# Nanobody design against protease B inhibitor 2

Target, protease B inhibitor 2 from Phaffomycetaceae: MSEKKSFIITLKEDATDPAIEKVKSFIKSIGGEISHEFSLIKGFSAKLPTTHVSSVEGDEAVATIEEDSEVHIQK

Starting nanobody, numbered sequentially along the chain: QVQLVESGGGLVQAGGSLRLSCAASGFTSDDRVAAWYRQAPGKEREWVAAIFISDGTTKYADSVKGRFTISRDNAKNTVYLQMNSLKPEDTAVYYCYVYDGNSYWGQGTQVTVSA

Backbone model:
């Protein structure tokens, strides 16, 4: 069964606005959800199925994709 | 208003081929992404392939790379999934999906691959 996790995704500096929107639309199309769009850099956080991370990473507009593993239960 | 109708499913022997079609209507823009999902009995629905309608860019799940090809014919508002080298593990209901800011699902078409 696929598991969804949070990722931090950054785009290449030369990525166009349409290319960035295509990445977001693709993430939605594979069952993902955009969590937060960054204001200071080209990037966003998203939850997506871990089995499809390679398909996002392979997009030519994507510079990096890293698991947001800060899910820490501070209790 | 928006309708997605899948066709082309059926029973096929392992190693065989099928071509699925998804006819779309009611969309006002080609700024959308179409995809195929599949759901095998007792499993969650999983993404298989996607295509951007405007420019034809394609993406595939690792499990189908090299065997399946997604394509589109914008004049017919139709998306296809060519499935080659079919395996029993490909047995599922296949769903057409479109995202244009909203999500739309078809009714599904059964694909059964026998040994």

All structures and binding effects described here are computed predictions, not measurements.

## 1. V33->I + F52->W + T57->S

In the binder's CDR1, V33 rests against target S25 and S29. In CDR2, F52 contacts target K22 and F26, and T57 hydrogen-bonds to K22. The triple replacement boosts predicted affinity, and this mutant becomes the best design so far.

I33 now also reaches target F26, W52 adds a hydrogen bond to target S25, and S57 keeps the bond to K22. Elsewhere, binder K59 gains packing against target D59, and binder D62 loses its hydrogen bond to target S54. The larger side chains may cover the target helix more fully, though no single replacement can be credited.

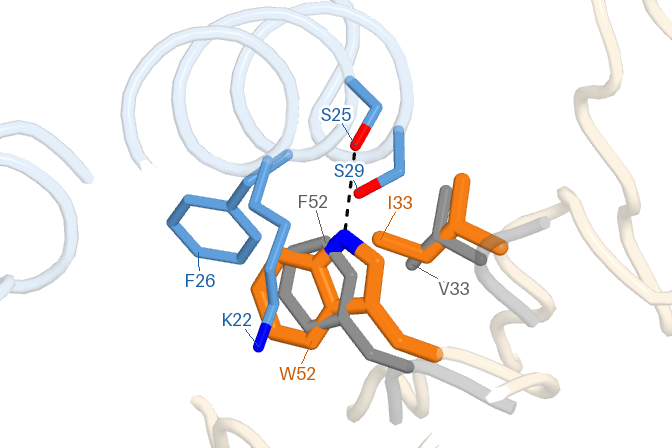
F52->W and V33->I, with old side chains in gray, new ones in orange, and target K22, S25, F26 and S29 in blue. These views use one predicted model apiece and draw its polar contacts as dashes; a bond that most other predictions lack is treated as absent in the text.

## 2. I33->K

Binder I33 lies across target S25, F26 and S29. In the I33->K mutant, predicted recognition of the target is far poorer. No reliable binding pose emerges. Lysine probably brings a charge into a close-packed spot where none of these target residues can balance it.

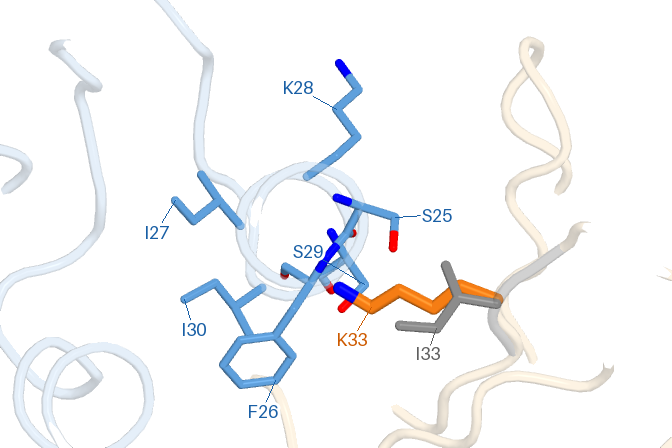
I33->K laid onto the earlier design's pose, with target S25, F26, I27, K28, S29 and I30.

## 3. Y97->I

Y97, in the binder's CDR3, leans on target S29. Applied to this binder, Y97->I is predicted to be highly detrimental to binding. The complex cannot be modelled with confidence. A shorter, branched side chain may be unable to supply the broad surface that the ring offers the small serine.

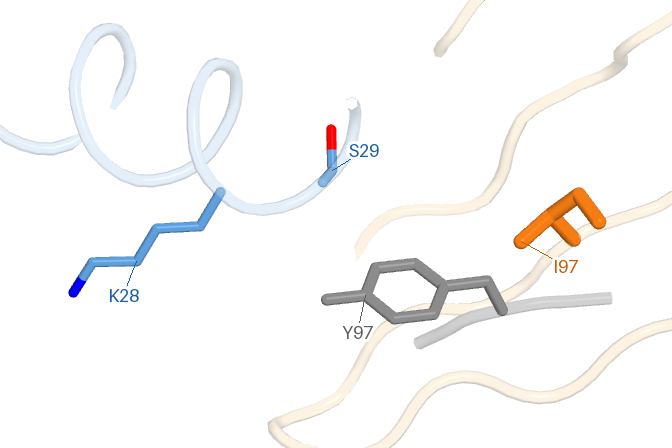
Y97->I beside target K28 and S29.

## 4. K59->W

K59, in the binder's CDR2, touches target F26 and forms a salt bridge with target D59. K59->W is predicted to render the binder more potent than the best design so far, and it is carried forward.

W59 gives up the salt bridge and sits against target K22 and F26, while binder W52 gains packing on target S25. Binder Y37 and A50 lose packing on target I30 and F26, respectively, and binder E44 loses a hydrogen bond to the backbone of target M1. An indole covering both the phenyl ring and the lysine's hydrocarbon stem plausibly outweighs these losses.

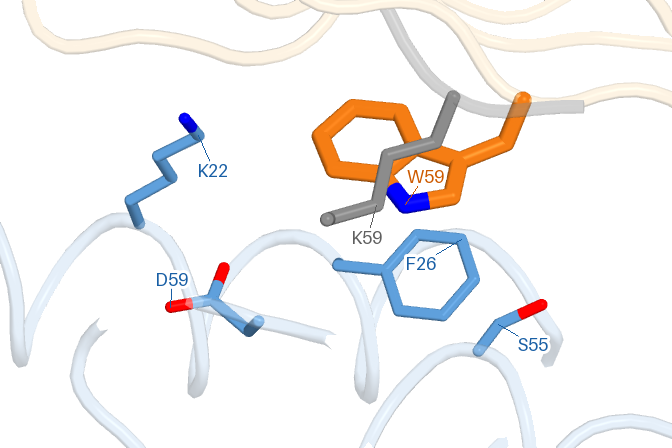
K59->W with target K22, F26, S55 and D59.

## 5. I33->T + W52->Y + Y97->R

Binder I33 contacts target S25, F26 and S29, binder W52 meets target K22 and S25, and binder Y97 meets S29. Set against the best design so far, this mutant is a much weaker predicted binder. It has no dependable pose. Two side chains become smaller and more polar, and a third gains a charge, which may erode packing along the helix, but their effects cannot be separated.

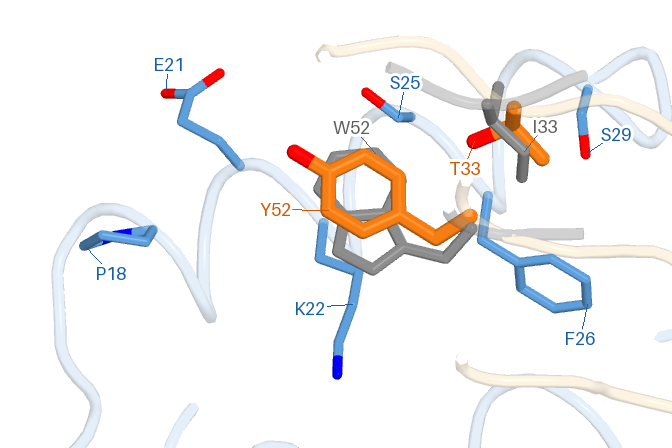
I33->T and W52->Y with target P18, E21, K22, S25, F26 and S29.

## 6. I33->P

The branched side chain of binder I33 fits against target S25, F26 and S29. For I33->P, the model expects binding to fall sharply. The nanobody's placement becomes uncertain. Proline has less reach, restricts the backbone and lacks an amide hydrogen, so it could both remove packing and distort CDR1.

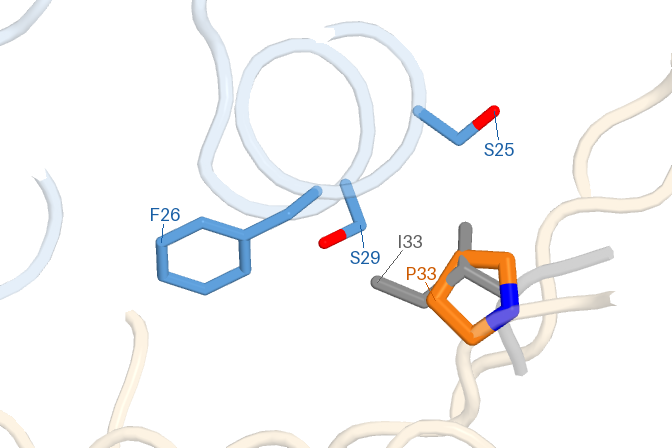
I33->P near target S25, F26 and S29.

## 7. I33->E

Binder I33 offers a nonpolar surface to target F26 and the nearby S25 and S29. The I33->E replacement severely compromises predicted affinity. No trustworthy complex is found. Since lysine also fails here, the likely problem is burying a charge of either sign, even with target K22 in the vicinity.

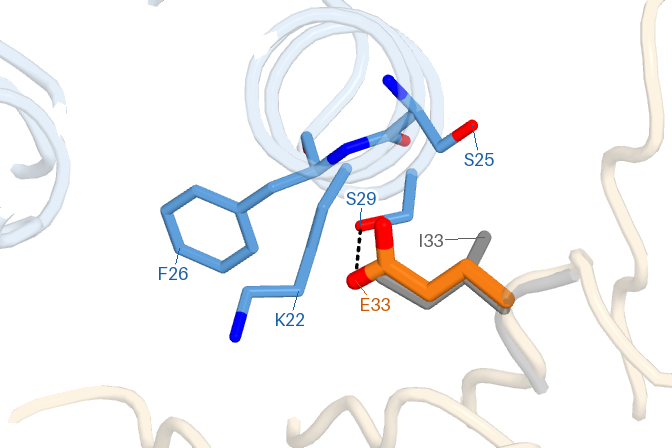
I33->E with target K22, S25, F26 and S29.

## 8. S103->Y

S103, in the binder's CDR3, only grazes target K28. In the S103->Y mutant, modelled recognition of the target is much poorer.

The tyrosine likewise makes little contact with K28. Elsewhere, binder A50 regains target F26, binder W59 hydrogen-bonds to target D59, and the backbone of binder Y60 bonds to target S55. These contacts do not explain the loss, and they show that a design can gain interactions yet fare worse.

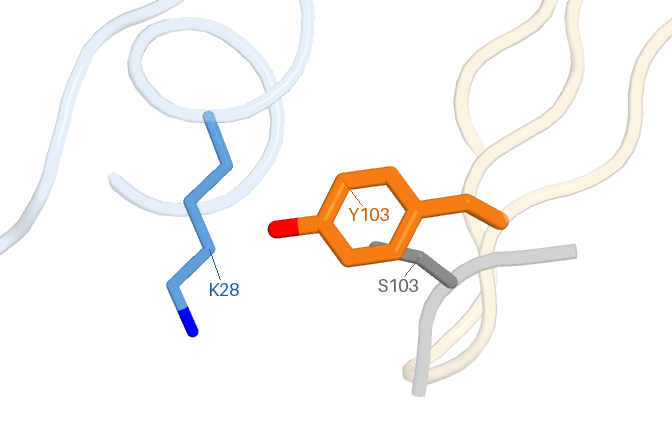
S103->Y beside target K28.

## 9. I33->F + A35->L + Y97->F

Binder I33, A35 (also in CDR1) and Y97 gather around target S29, with A35 just brushing it and I33 extending to target S25 and F26. Applied together, the replacements are predicted to be strongly detrimental to binding.

F33 keeps S25 and F26 but trades S29 for target K22, while L35 and F97 both contact S29. Binder W47 and Y60 pick up target S55 and binder A50 picks up F26, but binder W52 loses its packing on S25. Crowding around S29 or the missing tyrosine hydroxyl could be responsible, and this mutant isolates neither.

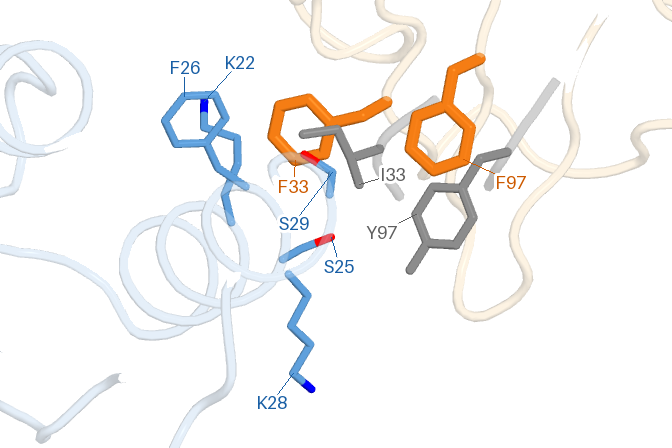
I33->F and Y97->F with target K22, S25, F26, K28 and S29.

## 10. W59->L

Binder W59 spans target K22 and F26. W59->L is expected to leave the binder far less potent than the best design so far.

Leucine contacts target F26 and D59 but misses K22, and the pose shifts. Binder I33 and framework Y37 lose their packing and hydrogen bond, respectively, to target S29, and framework W47 exchanges target I30 for S55. Binder A50 gains contact with F26, and binder W52 a hydrogen bond to target S25. The large ring may help seat the whole nanobody on the helix.

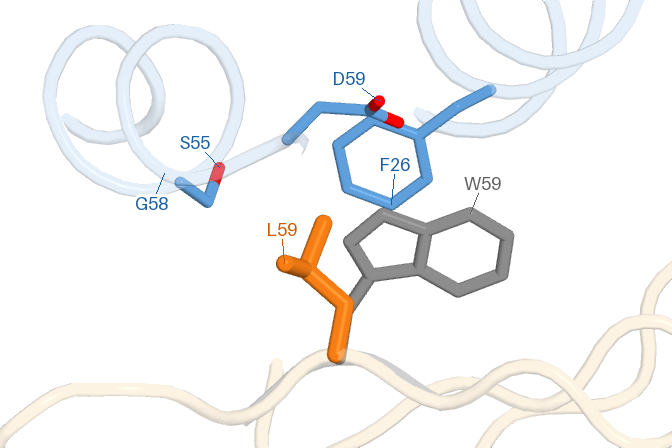
W59->L, with the old binder laid onto the new pose, near target F26, S55, G58 and D59.

## 11. D31->N + I33->L + S57->A

In the binder, CDR1 residue D31 skims target P18, I33 contacts target S25, F26 and S29, and S57 hydrogen-bonds to target K22. Compared with the best design so far, this mutant is computed to be a far weaker binder.

N31 remains marginal, and L33 keeps the same partners as isoleucine. A57 loses the hydrogen bond and hardly reaches K22, while binder E44 parts from target M1. The missing hydroxyl is a plausible cause, although leucine's different branching or the lost charge at position 31 may contribute.

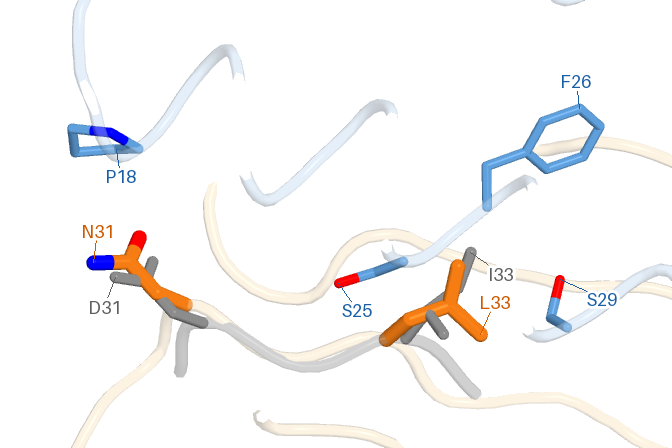
I33->L and D31->N with target P18, S25, F26 and S29.

## 12. W52->L + W59->K + S103->E

Binder W52 and W59 both touch target K22, and reach target S25 and F26, respectively. Binder S103 lies at the edge of target K28. For this combination, the model expects binding to fall steeply. No well-defined pose results. Removing both indoles probably strips much of the packing around K22, and any attraction between the new glutamate and K28 appears insufficient to compensate.

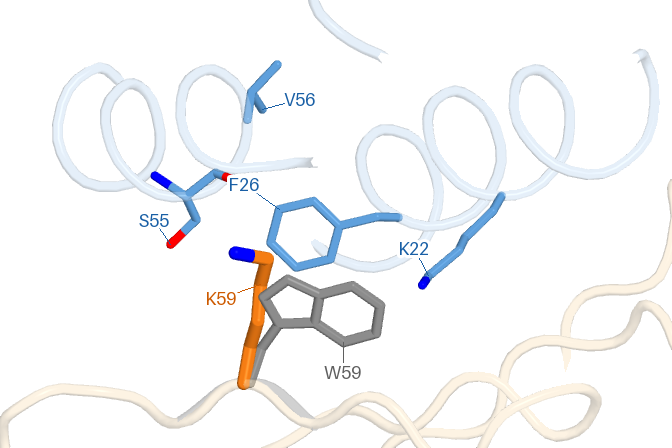
W59->K laid onto the earlier design's pose, with target K22, F26, S55 and V56.

## 13. Y99->W

Y99, in the binder's CDR3, lies against target S25 and K28. The Y99->W replacement greatly compromises computed affinity. The model cannot settle on a bound arrangement. An aromatic ring alone seems insufficient here: the indole may be too wide, or the tyrosine hydroxyl may matter.

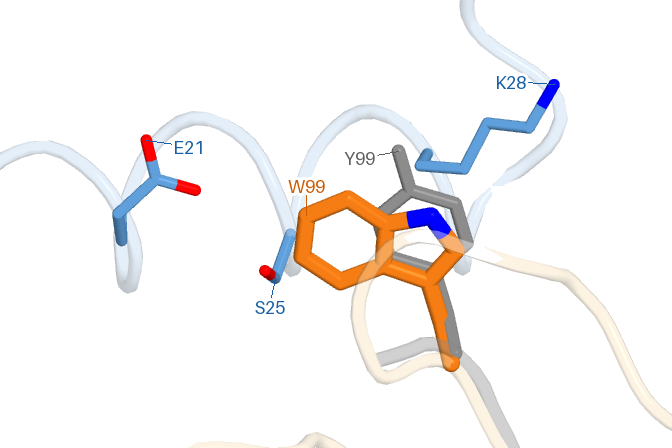
Y99->W laid onto the earlier design's pose, with target E21, S25 and K28.

## 14. D100->Q

D100, in the binder's CDR3, has no persistent contact with the target. In the D100->Q mutant, predicted recognition is better, making it the best design so far.

Q100 has no lasting contact either, so the interface contacts do not explain the gain. Removing the charge or changing the loop's preferred shape might act indirectly, perhaps through the neighbouring binder Y99.

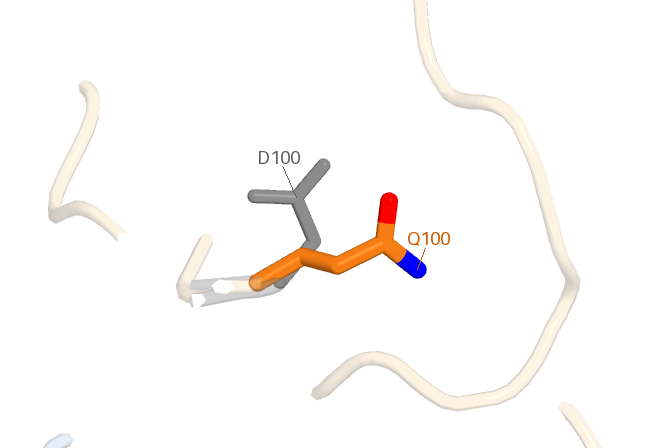
D100->Q, with no target residue close enough to be drawn.

## 15. Y99->R

The ring of binder Y99 contacts target S25 and K28. Applied to this binder, Y99->R is predicted to be very damaging to binding. There is no reliable pose to inspect. Arginine may be repelled by K28, but the failure of uncharged tryptophan suggests that tyrosine's particular shape also matters.

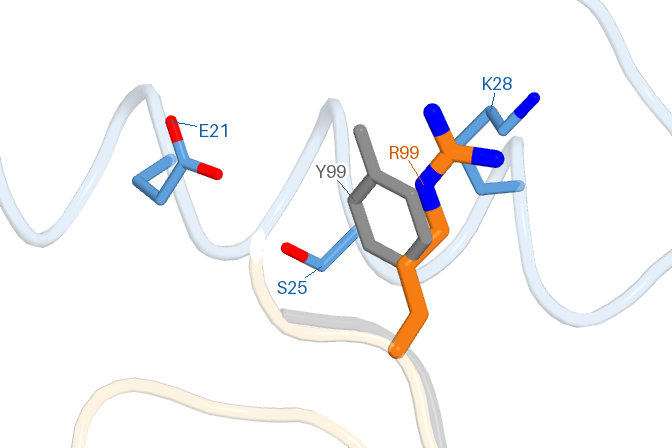
Y99->R laid onto the earlier design's pose, with target E21, S25 and K28.

## 16. Y97->R

Binder Y97 covers target S29. Y97->R is expected to make the binder much less potent than the best design so far. The bound geometry is unresolved, as in mutant 5, which included this replacement. With isoleucine also failing, the position seems to prefer a flat ring to either a branched or a long, charged side chain.

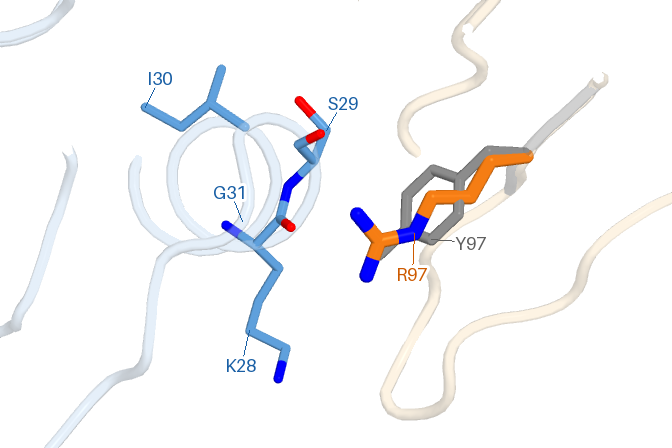
Y97->R laid onto the earlier design's pose, with target K28, S29, I30 and G31.

## 17. W59->S

The indole of binder W59 rests on target K22 and F26. Set against the best design so far, the W59->S mutant is a far weaker predicted binder. Serine still touches F26 but loses K22, and binder W52 loses a contact with target E21. As with leucine, the smaller side chain apparently cannot bridge K22 and F26.

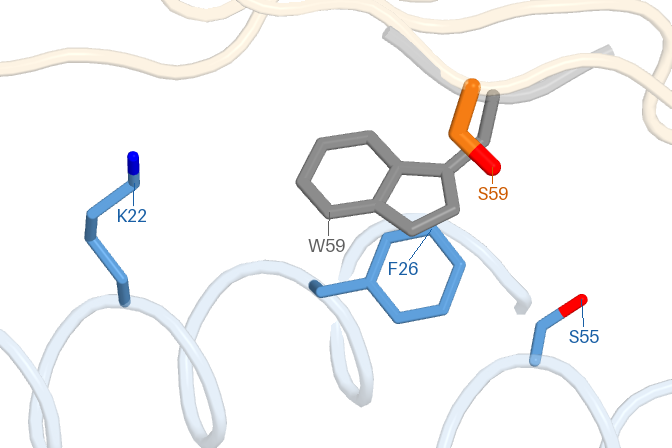
W59->S with target K22, F26 and S55.

## The final design and what the target wants

The overall best is mutant 14, carrying V33->I + F52->W + T57->S + K59->W + D100->Q. It is predicted to bind far better than the starting nanobody, and its interface is modelled with confidence.

Final sequence: QVQLVESGGGLVQAGGSLRLSCAASGFTSDDRIAAWYRQAPGKEREWVAAIWISDGSTWYADSVKGRFTISRDNAKNTVYLQMNSLKPEDTAVYYCYVYQGNSYWGQGTQVTVSA

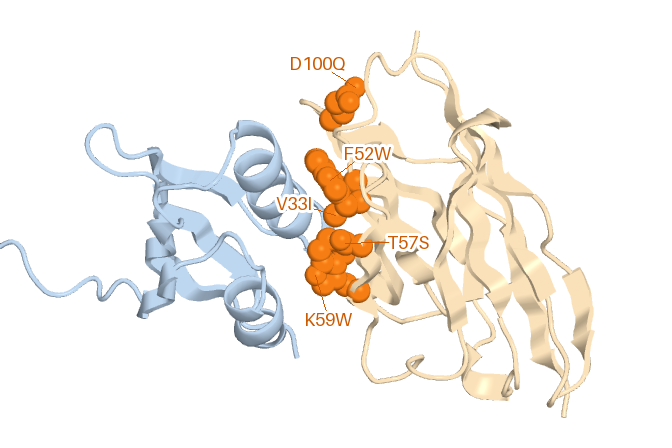
The whole final complex, with the target in pale blue, the binder in pale orange, and side chains that differ from the start as orange spheres.

The predictions favor a binder that covers the target helix from E21 to I30 with closely fitting, largely aromatic side chains. Around target K22, they favor tryptophan at binder positions 52 and 59, alongside a salt bridge from binder D55 and a hydrogen bond from binder S57. The case for W59 is the clearest, since it outperforms lysine, leucine and serine in single replacements. Positions 52 and 57 change only in combinations.

Against target S25, F26, K28 and S29, the predictions favor a medium-sized, nonpolar isoleucine at binder position 33 and tyrosines at 97 and 99. The binder's framework contributes too, although it is never varied: Y37 hydrogen-bonds to the backbone of target S29, and W47 contacts target F26, I30 and H52. Away from direct contact, glutamine is preferred to aspartate at binder position 100.

The predictions argue against charge or proline at binder position 33, isoleucine or arginine at 97, tryptophan or arginine at 99, smaller side chains at 59, and tyrosine at 103. Added bulk appears useful where it bridges neighbouring target side chains, as W59 does, and cannot be assumed to help elsewhere.